Biochemist: The surface this nanobody covers is a mostly helical patch of charged and nonpolar side chains on an actinomycete YbaB/EbfC family DNA-binding protein.

The target is: MSGPGTSLAASLLARVRKQRDLMQSLAEHTAAVSVRVTSRDQSVSAEVDAHGALSGLWLGSSAARLGADVLAKLIVDTAQEAARHAMERHAFLFKEFNARMAELEKTPLTCWDGSTFVPGEDPDAEKDAREVAGSPEDPAK

The starting nanobody is: QVQLVETGGGLVQPGGSLRLSCTASGFTLGDPSTTWYRQAPGKQRELVAVIDSEYEITNYTDSVRGRFTISRDNTKNMVYLQMNSLKPEDTAVYYCNVFLGDSWGQGTQVTVSS

Predicted complex (target, then binder):
């Protein structure tokens, strides 16, 4: 048997858990982002994570012929290309996360009388419905 | 609301192989990404593998890299986890989910024992 505070509290707790799950999903999927790019001459491959940090570097047999300055620039350019892709993917995931969090914040909460609390668009309708359902009637009836 | 079903688990000997399948109703798996997780007794659920539809990128936790392969079949709306060279430490209930998924399937039990 649930009273008004118990049903609303359960609804609020469920929302907090969903928010936590969304945050964890973003963190896990962001941590899994990995982009590898190979230079046009095949002499350098670089792998970066979602934050653009280099996580892998491979040099082909032809890399030694480039000389130190040319090779160093090619490594940087290759890693930067991988980082651009990785950061674009990270930004996409974050954008989807923000949209979902905003959608969740607008989802109605379930009240003890079976009605819903809808923040935002219909405050007068929800206020009137809530006051009729909550104010004049004692939950113990 | 996504409904996810995991199948393909079972009992195998060390070194054996299993192929897990993930299906969903209500939307397309792998968009933007689909992930396999596992939960061993007494441990928190951990990410195992992810497949990302936008860049066709796959990634794995270190303990399974080189042994497990995640893949997607868009025509059947399915995601798979091919598990080779299985070890006793791979014993767990395996789950799939999607990016920002807020519900879980029942999972499929994988047991690796001699």
């Amino acid at each position: 048997m649930s009273g008004p505070g118990t049903s609303l509290a359960a609804s609020l707790l469920a929302r907090v858990r969903k928010q936590r799950d969304l945050m964890q999903s973003l963190a896990e999927h962001t941590a899994a982002v990995s982009v590898r790019v190979t230079s046009r001459d095949q002499s350098v491959s670089a792998e970066v994570d979602a934050h653009g940090a280099l996580s892998g570097l491979w040099l082909g047999s032809s890399a030694a012929r480039l000389g130190a300055d040319v090779l160093a620039k090619l490594i940087v350019d290759t890693a930067q290309e991988a980082a651009r892709h990785a950061m674009e993917r990270h930004a996409f995931l974050f954008k989807e996360f923000n949209a979902r969090m905003a959608e969740l914040e607008k989802t109605p909460l379930t009240c003890w009388d079976g009605s819903t609390f809808v923040p935002g668009e219909d405050p007068d309708a929800e206020k009137d419905a809530r006051e009729v359902a909550g104010s004049p009637e004692d939950p113990a009836k | 609301q996504v409904q996810l079903v995991e199948t393909g688990g079972g009992l195998v000997q060390p070194g054996g192989s299993l192929r897990l399948s993930c299906t969903a109703s209500g939307f397309t798996l792998g968009d933007p990404s689909t992930t396999w997780y596992r939960q061993a007794p007494g441990k928190q659920r951990e990410l195992v593998a992810v497949i990302d539809s936008e860049y066709e990128i796959t990634n794995y936790t270190d303990s399974v890299r080189g042994r497990f392969t995640i893949s997607r079949d868009n025509t059947k709306n399915m995601v798979y986890l091919q598990m080779n060279s299985l070890k006793p430490e791979d014993t767990a209930v395996y789950y799939c989910n999607v990016f920002l998924g807020d519900s879980w399937g029942q999972g499929t039990q994988v047991t690796v024992s001699s």

Structural biologist: Every structure and binding outcome here is computed rather than measured. Numbering runs sequentially along each chain, without an antibody scheme. Each mutant is compared with the working design, meaning the best one so far.

Biochemist: Which better describes the V50H mutant: a stronger binder than the starting design, or a weaker one?

Structural biologist: A weaker one, by prediction. The binder's Val50, in CDR2, rests against target Ala32. Histidine keeps that contact, but the binder's framework Leu47 loses touch with target Glu28. Perhaps the larger, polar ring fits this spot less comfortably. Valine stays.

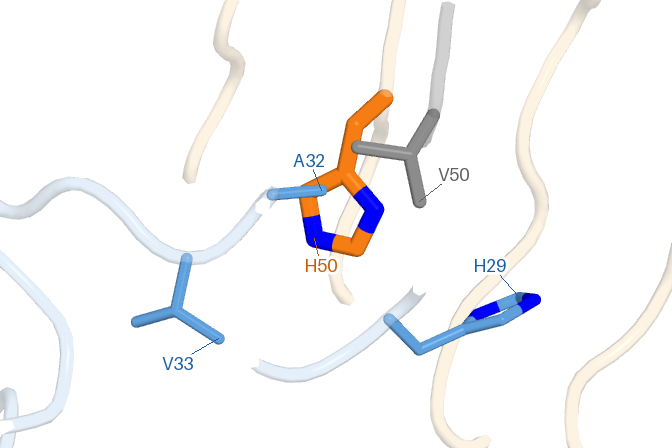
V50H is shown with the old side chain in gray, the new one in orange, and target His29, Ala32 and Val33 in blue. Throughout, dashed lines are the polar contacts of just the one model drawn; the text follows the consensus of the predictions, so the two can differ.

Biochemist: Is I57T+L100Y+D102Y something I'd regret ordering, binding-wise?

Structural biologist: Probably; predicted binding gets far worse. In the working design, CDR2's Ile57 lies against target Val35. In CDR3, Leu100 nestles among target Leu22, Glu96, Phe97 and Arg100, while Asp102 forms a salt bridge with that arginine. The mutant has no reliable placement, so its contacts are unknown, and no single mutation can take the blame.

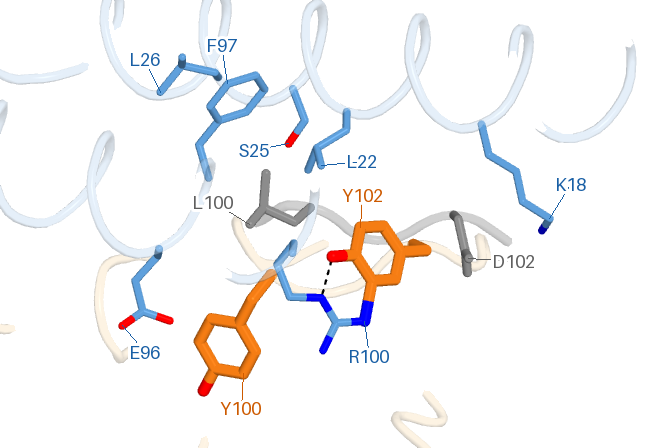
L100Y and D102Y are shown with target Lys18, Leu22, Phe97 and Arg100.

Biochemist: Can you tell me whether D102I alone damages the interface?

Structural biologist: Yes, binding is expected to suffer badly. Isoleucine has no charge to pair with target Arg100 as aspartate does. The lost salt bridge or the branched shape could matter, but the modelled complex is too uncertain to say which.

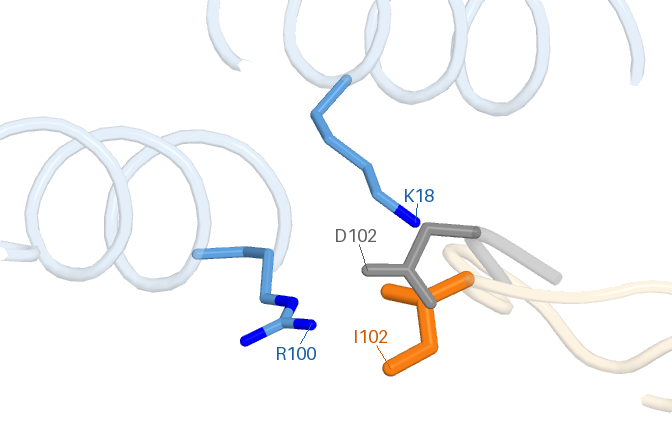
D102I is shown with target Lys18 and Arg100.

Biochemist: Tell me plainly whether S33L+N59M+L100V helps or harms binding.

Structural biologist: It harms predicted binding. The binder's Ser33, in CDR1, hydrogen-bonds to target His29, and its Asn59, in CDR2, to the backbone of target Ala32. Both polar side chains become nonpolar, and valine shortens the binder's reach at position 100. Any of these could contribute; the new contacts can't be assigned confidently.

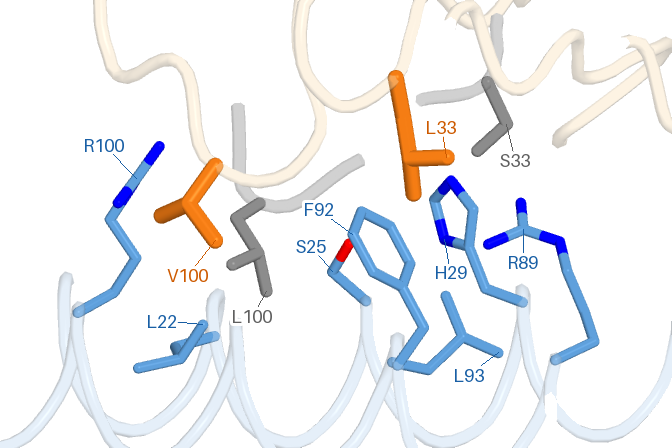
L100V and S33L are shown with target Leu22, His29, Arg89 and Arg100.

Biochemist: True or false: I57L+F99N would cost the nanobody some of its binding.

Structural biologist: True, and the predicted loss is large. CDR3's Phe99 spreads its ring across target Ser25, Leu26, His29 and Leu93. Small, polar asparagine seems a poor substitute, although the leucine at binder position 57 could also disturb contact with target Val35. No dependable arrangement emerges for this mutant.

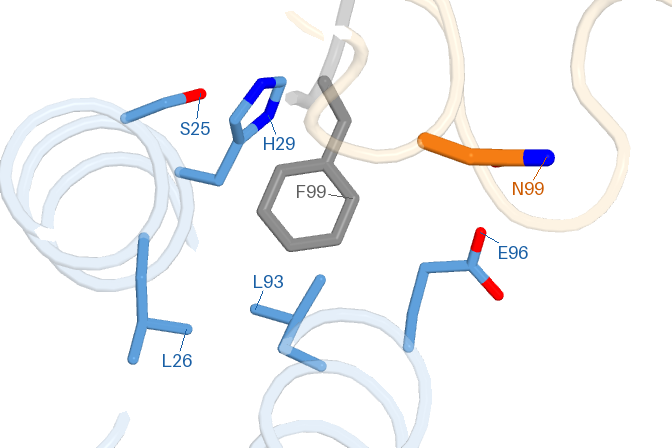
F99N is shown with target Ser25, Leu26, His29 and Leu93.

Biochemist: Is N59D+V98I+D102K a stronger binder than the working design, or a weaker one?

Structural biologist: A much weaker one, as modelled, with its position on the target unresolved. Lysine puts a positive charge where the binder's Asp102 pairs with target Arg100, which may cause repulsion. But aspartate also removes the side-chain hydrogen-bond donor of the binder's Asn59, and isoleucine enlarges CDR3's Val98, which only grazes target Ser25 and His29.

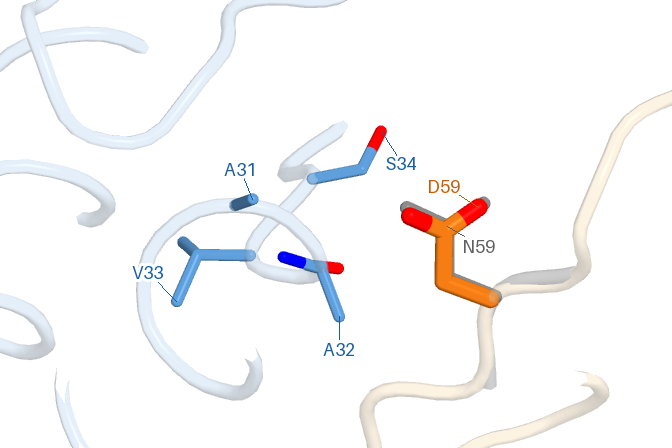
N59D is laid onto the earlier design's pose, beside target Ala31, Ala32, Val33 and Ser34.

Biochemist: Would I regret ordering Y55E+V98S+D102W?

Structural biologist: Probably; computed binding falls steeply. CDR2's Tyr55 only brushes target His85 and Glu88, though a glutamate there might be repelled by the latter. Serine makes binder position 98 polar, and bulky tryptophan gives up the salt bridge to target Arg100. These effects can't be separated, and the mutant's geometry is uncertain.

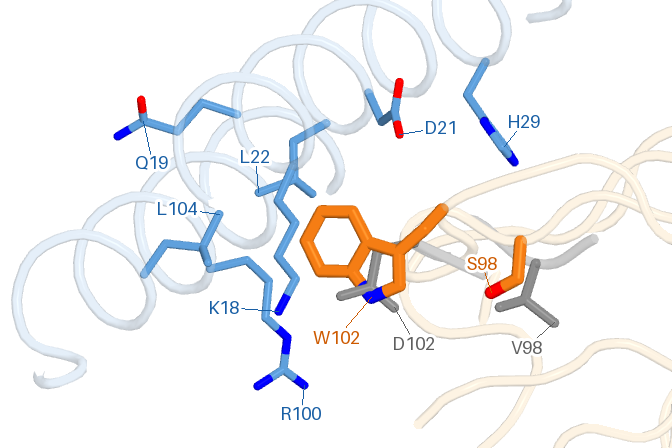
D102W and V98S are shown with target Lys18, Leu22, His29 and Arg100.

Biochemist: Could you tell me whether Y55D+L100Y damages the interface?

Structural biologist: Yes, predicted binding suffers greatly, and no trustworthy complex emerges. Besides its side-chain contacts, the binder's Leu100 makes backbone hydrogen bonds to target Ser25 and Arg100, which a larger ring might pull out of line. Both mutants carrying L100Y fare badly, but neither isolates it, and this one also adds an acid near target Glu88.

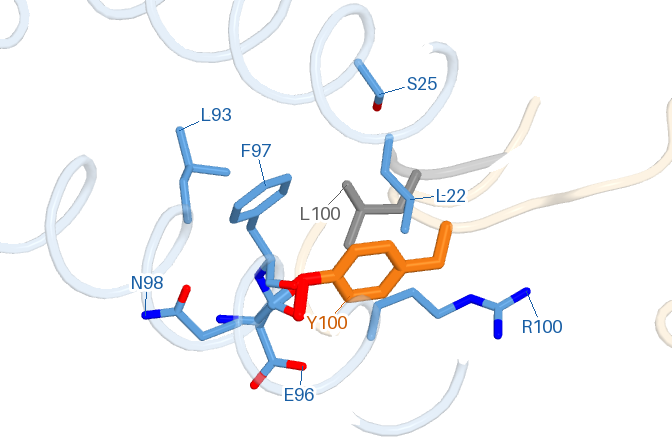
L100Y is shown with target Leu22, Ser25, Glu96, Phe97 and Arg100.

Biochemist: Plainly, does N59R help or harm?

Structural biologist: Neither, really; predicted binding is about the same. Like asparagine, arginine touches target Ala32 and hydrogen-bonds to its backbone, which suggests that donors of different lengths can serve. It also reaches target Ser34, without evident benefit. The starting sequence remains the working design.

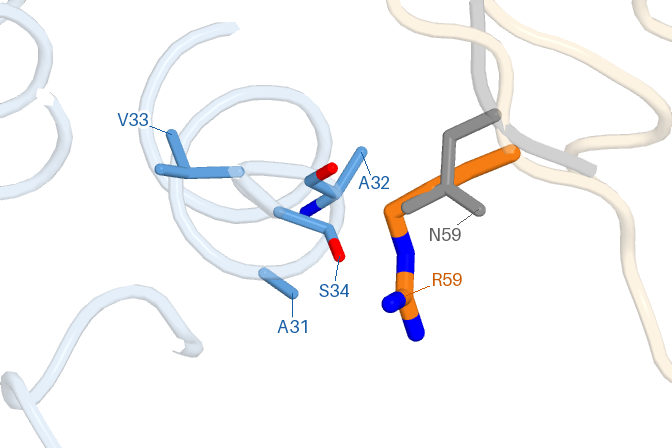
N59R is shown with target Ala31, Ala32, Val33 and Ser34.

Biochemist: True or false: S33T+I57S would cost some binding.

Structural biologist: False; it gains predicted binding and becomes the working design. Binder position 33 switches its hydrogen bond from target His29 to Arg89, while the binder's Pro32 loses its backbone bond to that arginine. Ser57 gives up isoleucine's contact with target Val35 and only skims target Ser34. These contacts don't readily explain the gain, and neither mutation can be credited alone.

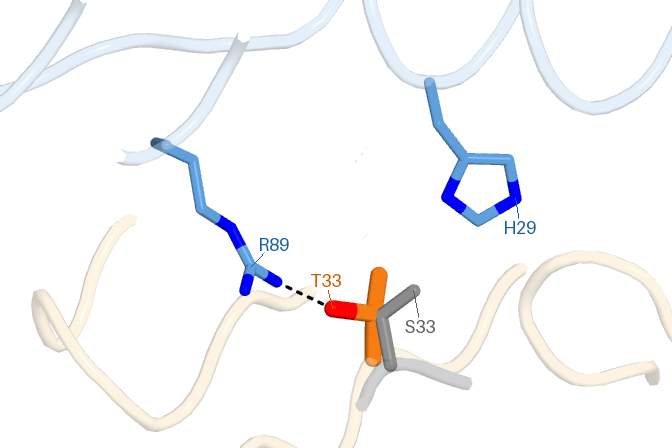
S33T is shown with target His29 and Arg89.

Biochemist: Against that working design, is S57A+F99M+L100I stronger or weaker?

Structural biologist: Far weaker, by prediction. The binder's Phe99 now sits against target Leu26, His29, Leu93 and Glu96, and its Leu100 keeps the same partners. Both replacements are hydrophobic, so shape may matter as well as greasiness. However, binder position 57 also loses its hydroxyl, and the mutant can't be placed reliably.

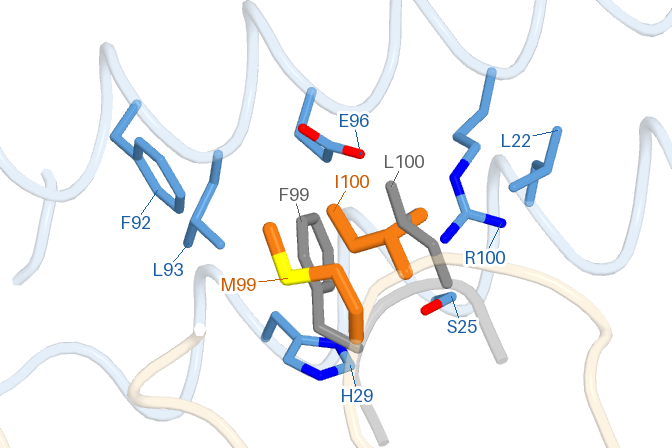
L100I and F99M are shown with target Leu22, His29, Leu93 and Arg100.

Biochemist: Is F99Q an order I'd regret?

Structural biologist: Probably; expected binding drops sharply. Glutamine's contacts are uncertain, but this single mutation does isolate the binder's Phe99. I infer that a flexible amide can't replace a broad ring against target Leu26, His29 and Leu93, which also fits the mutants carrying asparagine or methionine there.

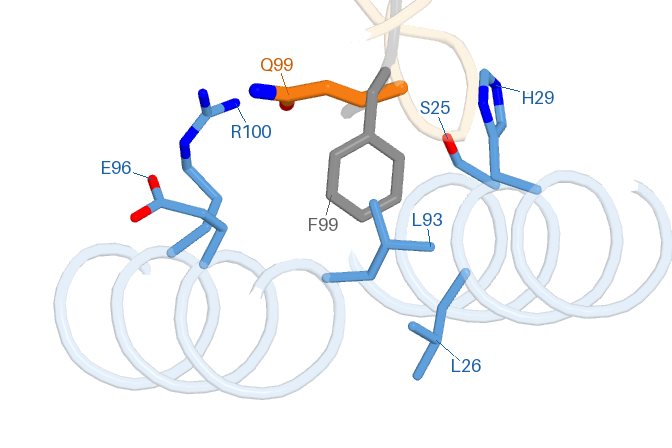
F99Q is laid onto the earlier design's pose, beside target Leu26, His29, Leu93 and Glu96.

Biochemist: Would you be able to say whether T33S+V50L+D102L damages the interface?

Structural biologist: No, it likely benefits modelled binding, and all three mutations carry forward. The restored Ser33 trades target Arg89 for a hydrogen bond and close contact with His29. Where the working design's Val50 hardly reaches target His29 and Ala32, leucine presses against both and Glu28. The binder's Asp102, by now only grazing target Arg100, becomes a leucine lying against target Lys18 and Leu22. Target Arg89 also regains its bond to the binder's Pro32 backbone and meets the binder's Glu54.

Better nonpolar packing is a plausible reason, though no mutation is isolated. The contrast with D102I could reflect side-chain shape or the changed surroundings.

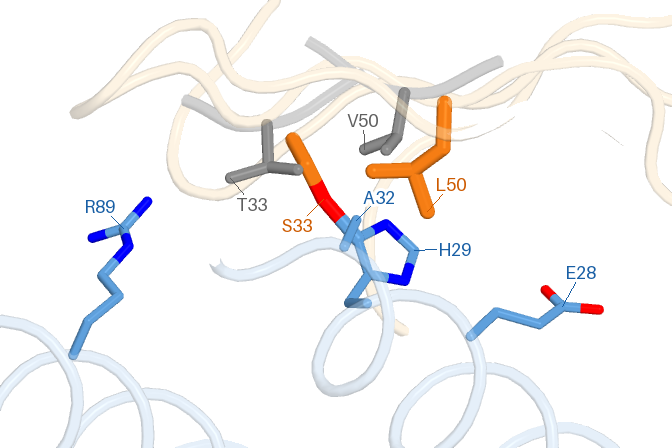
V50L and T33S are shown with target Glu28, His29, Ala32 and Arg89.

Biochemist: Tell me plainly whether P32Y+S53W helps or harms.

Structural biologist: It harms predicted binding severely. CDR1's Pro32 leans on target Phe92 and Leu93 and bonds through its backbone to target Arg89, which CDR2's Ser53 just brushes. Two large aromatic side chains might crowd this area, but there is no dependable structure to confirm that. Neither is kept.

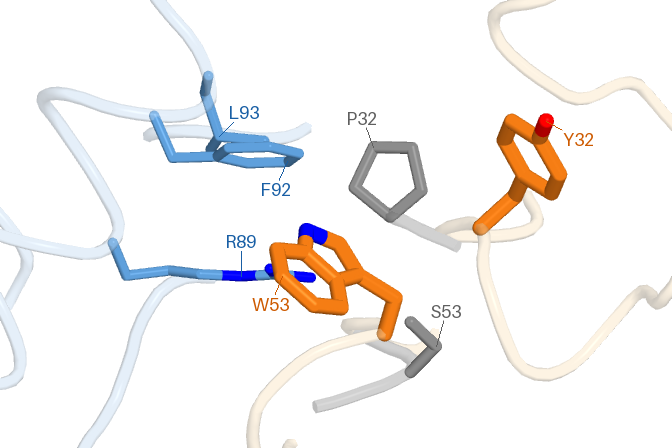
P32Y and S53W are laid onto the earlier design's pose, beside target Arg89, Phe92 and Leu93.

Biochemist: True or false: P32R would cost the nanobody some binding.

Structural biologist: False; computed binding improves, and the mutation is kept. Arginine gives up proline's contacts with target Arg89, Phe92 and Leu93 and finds no consistent partner. Meanwhile the binder's Ser33 releases its bond to target His29, both it and Ser53 hydrogen-bond to target Arg89, and the binder's Leu102 gains contact with target Arg100. The benefit may be indirect, with the loop settling differently once the rigid proline is gone.

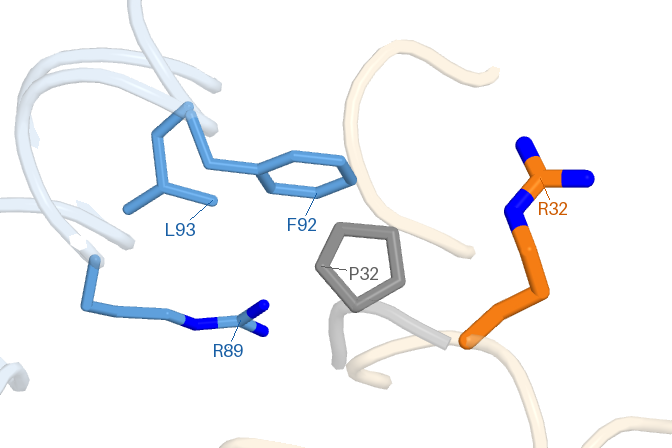
P32R is shown with target Arg89, Phe92 and Leu93.

Biochemist: Which design comes out best overall?

Structural biologist: The one carrying P32R+V50L+I57S+D102L, which is predicted to bind far better than the start and has a confidently modelled interface.

Its sequence is: QVQLVETGGGLVQPGGSLRLSCTASGFTLGDRSTTWYRQAPGKQRELVALIDSEYESTNYTDSVRGRFTISRDNTKNMVYLQMNSLKPEDTAVYYCNVFLGLSWGQGTQVTVSS

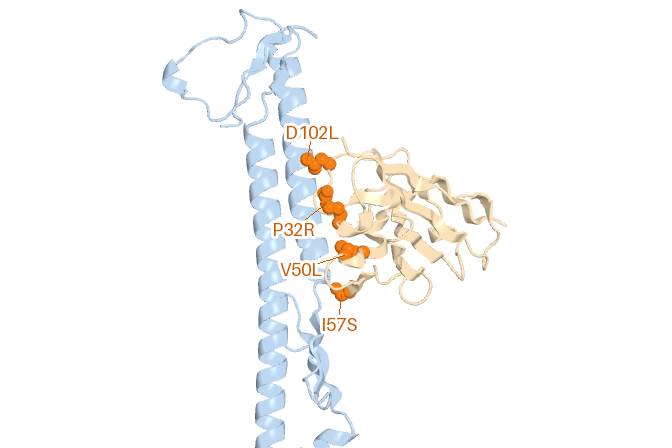
The whole final complex is shown with the target in pale blue, the binder in pale orange, and side chains that differ from the start as orange spheres.

Biochemist: So what does this target want from a binder?

Structural biologist: The predictions favor a hydrophobic CDR3 of particular shape: Phe99 against target Leu26, His29 and Leu93, Leu100 against target Leu22 and Phe97, and Leu102 along target Lys18, Leu22 and Arg100. That last leucine arrives together with the binder's Leu50, which covers target Glu28, His29 and Ala32.

Around these, they favor polar partners. The binder's Ser33 and Ser53 hydrogen-bond to target Arg89, and its Asp52 supplies a salt bridge there. Its Thr35 and Tyr37 bond to target His29 and Glu28 respectively, and its small Ser57 to the backbone of target Ala32 and Ser34. Binder position 32 needs no steady contact, and position 59 accepts asparagine or arginine in the starting design.

They argue most directly against a polar amide at binder position 99, histidine at 50, and isoleucine alone at 102. Replacing the binder's Leu100, or putting large aromatics at its positions 32 and 53, also looks unfavorable, though that evidence comes only from combined mutations.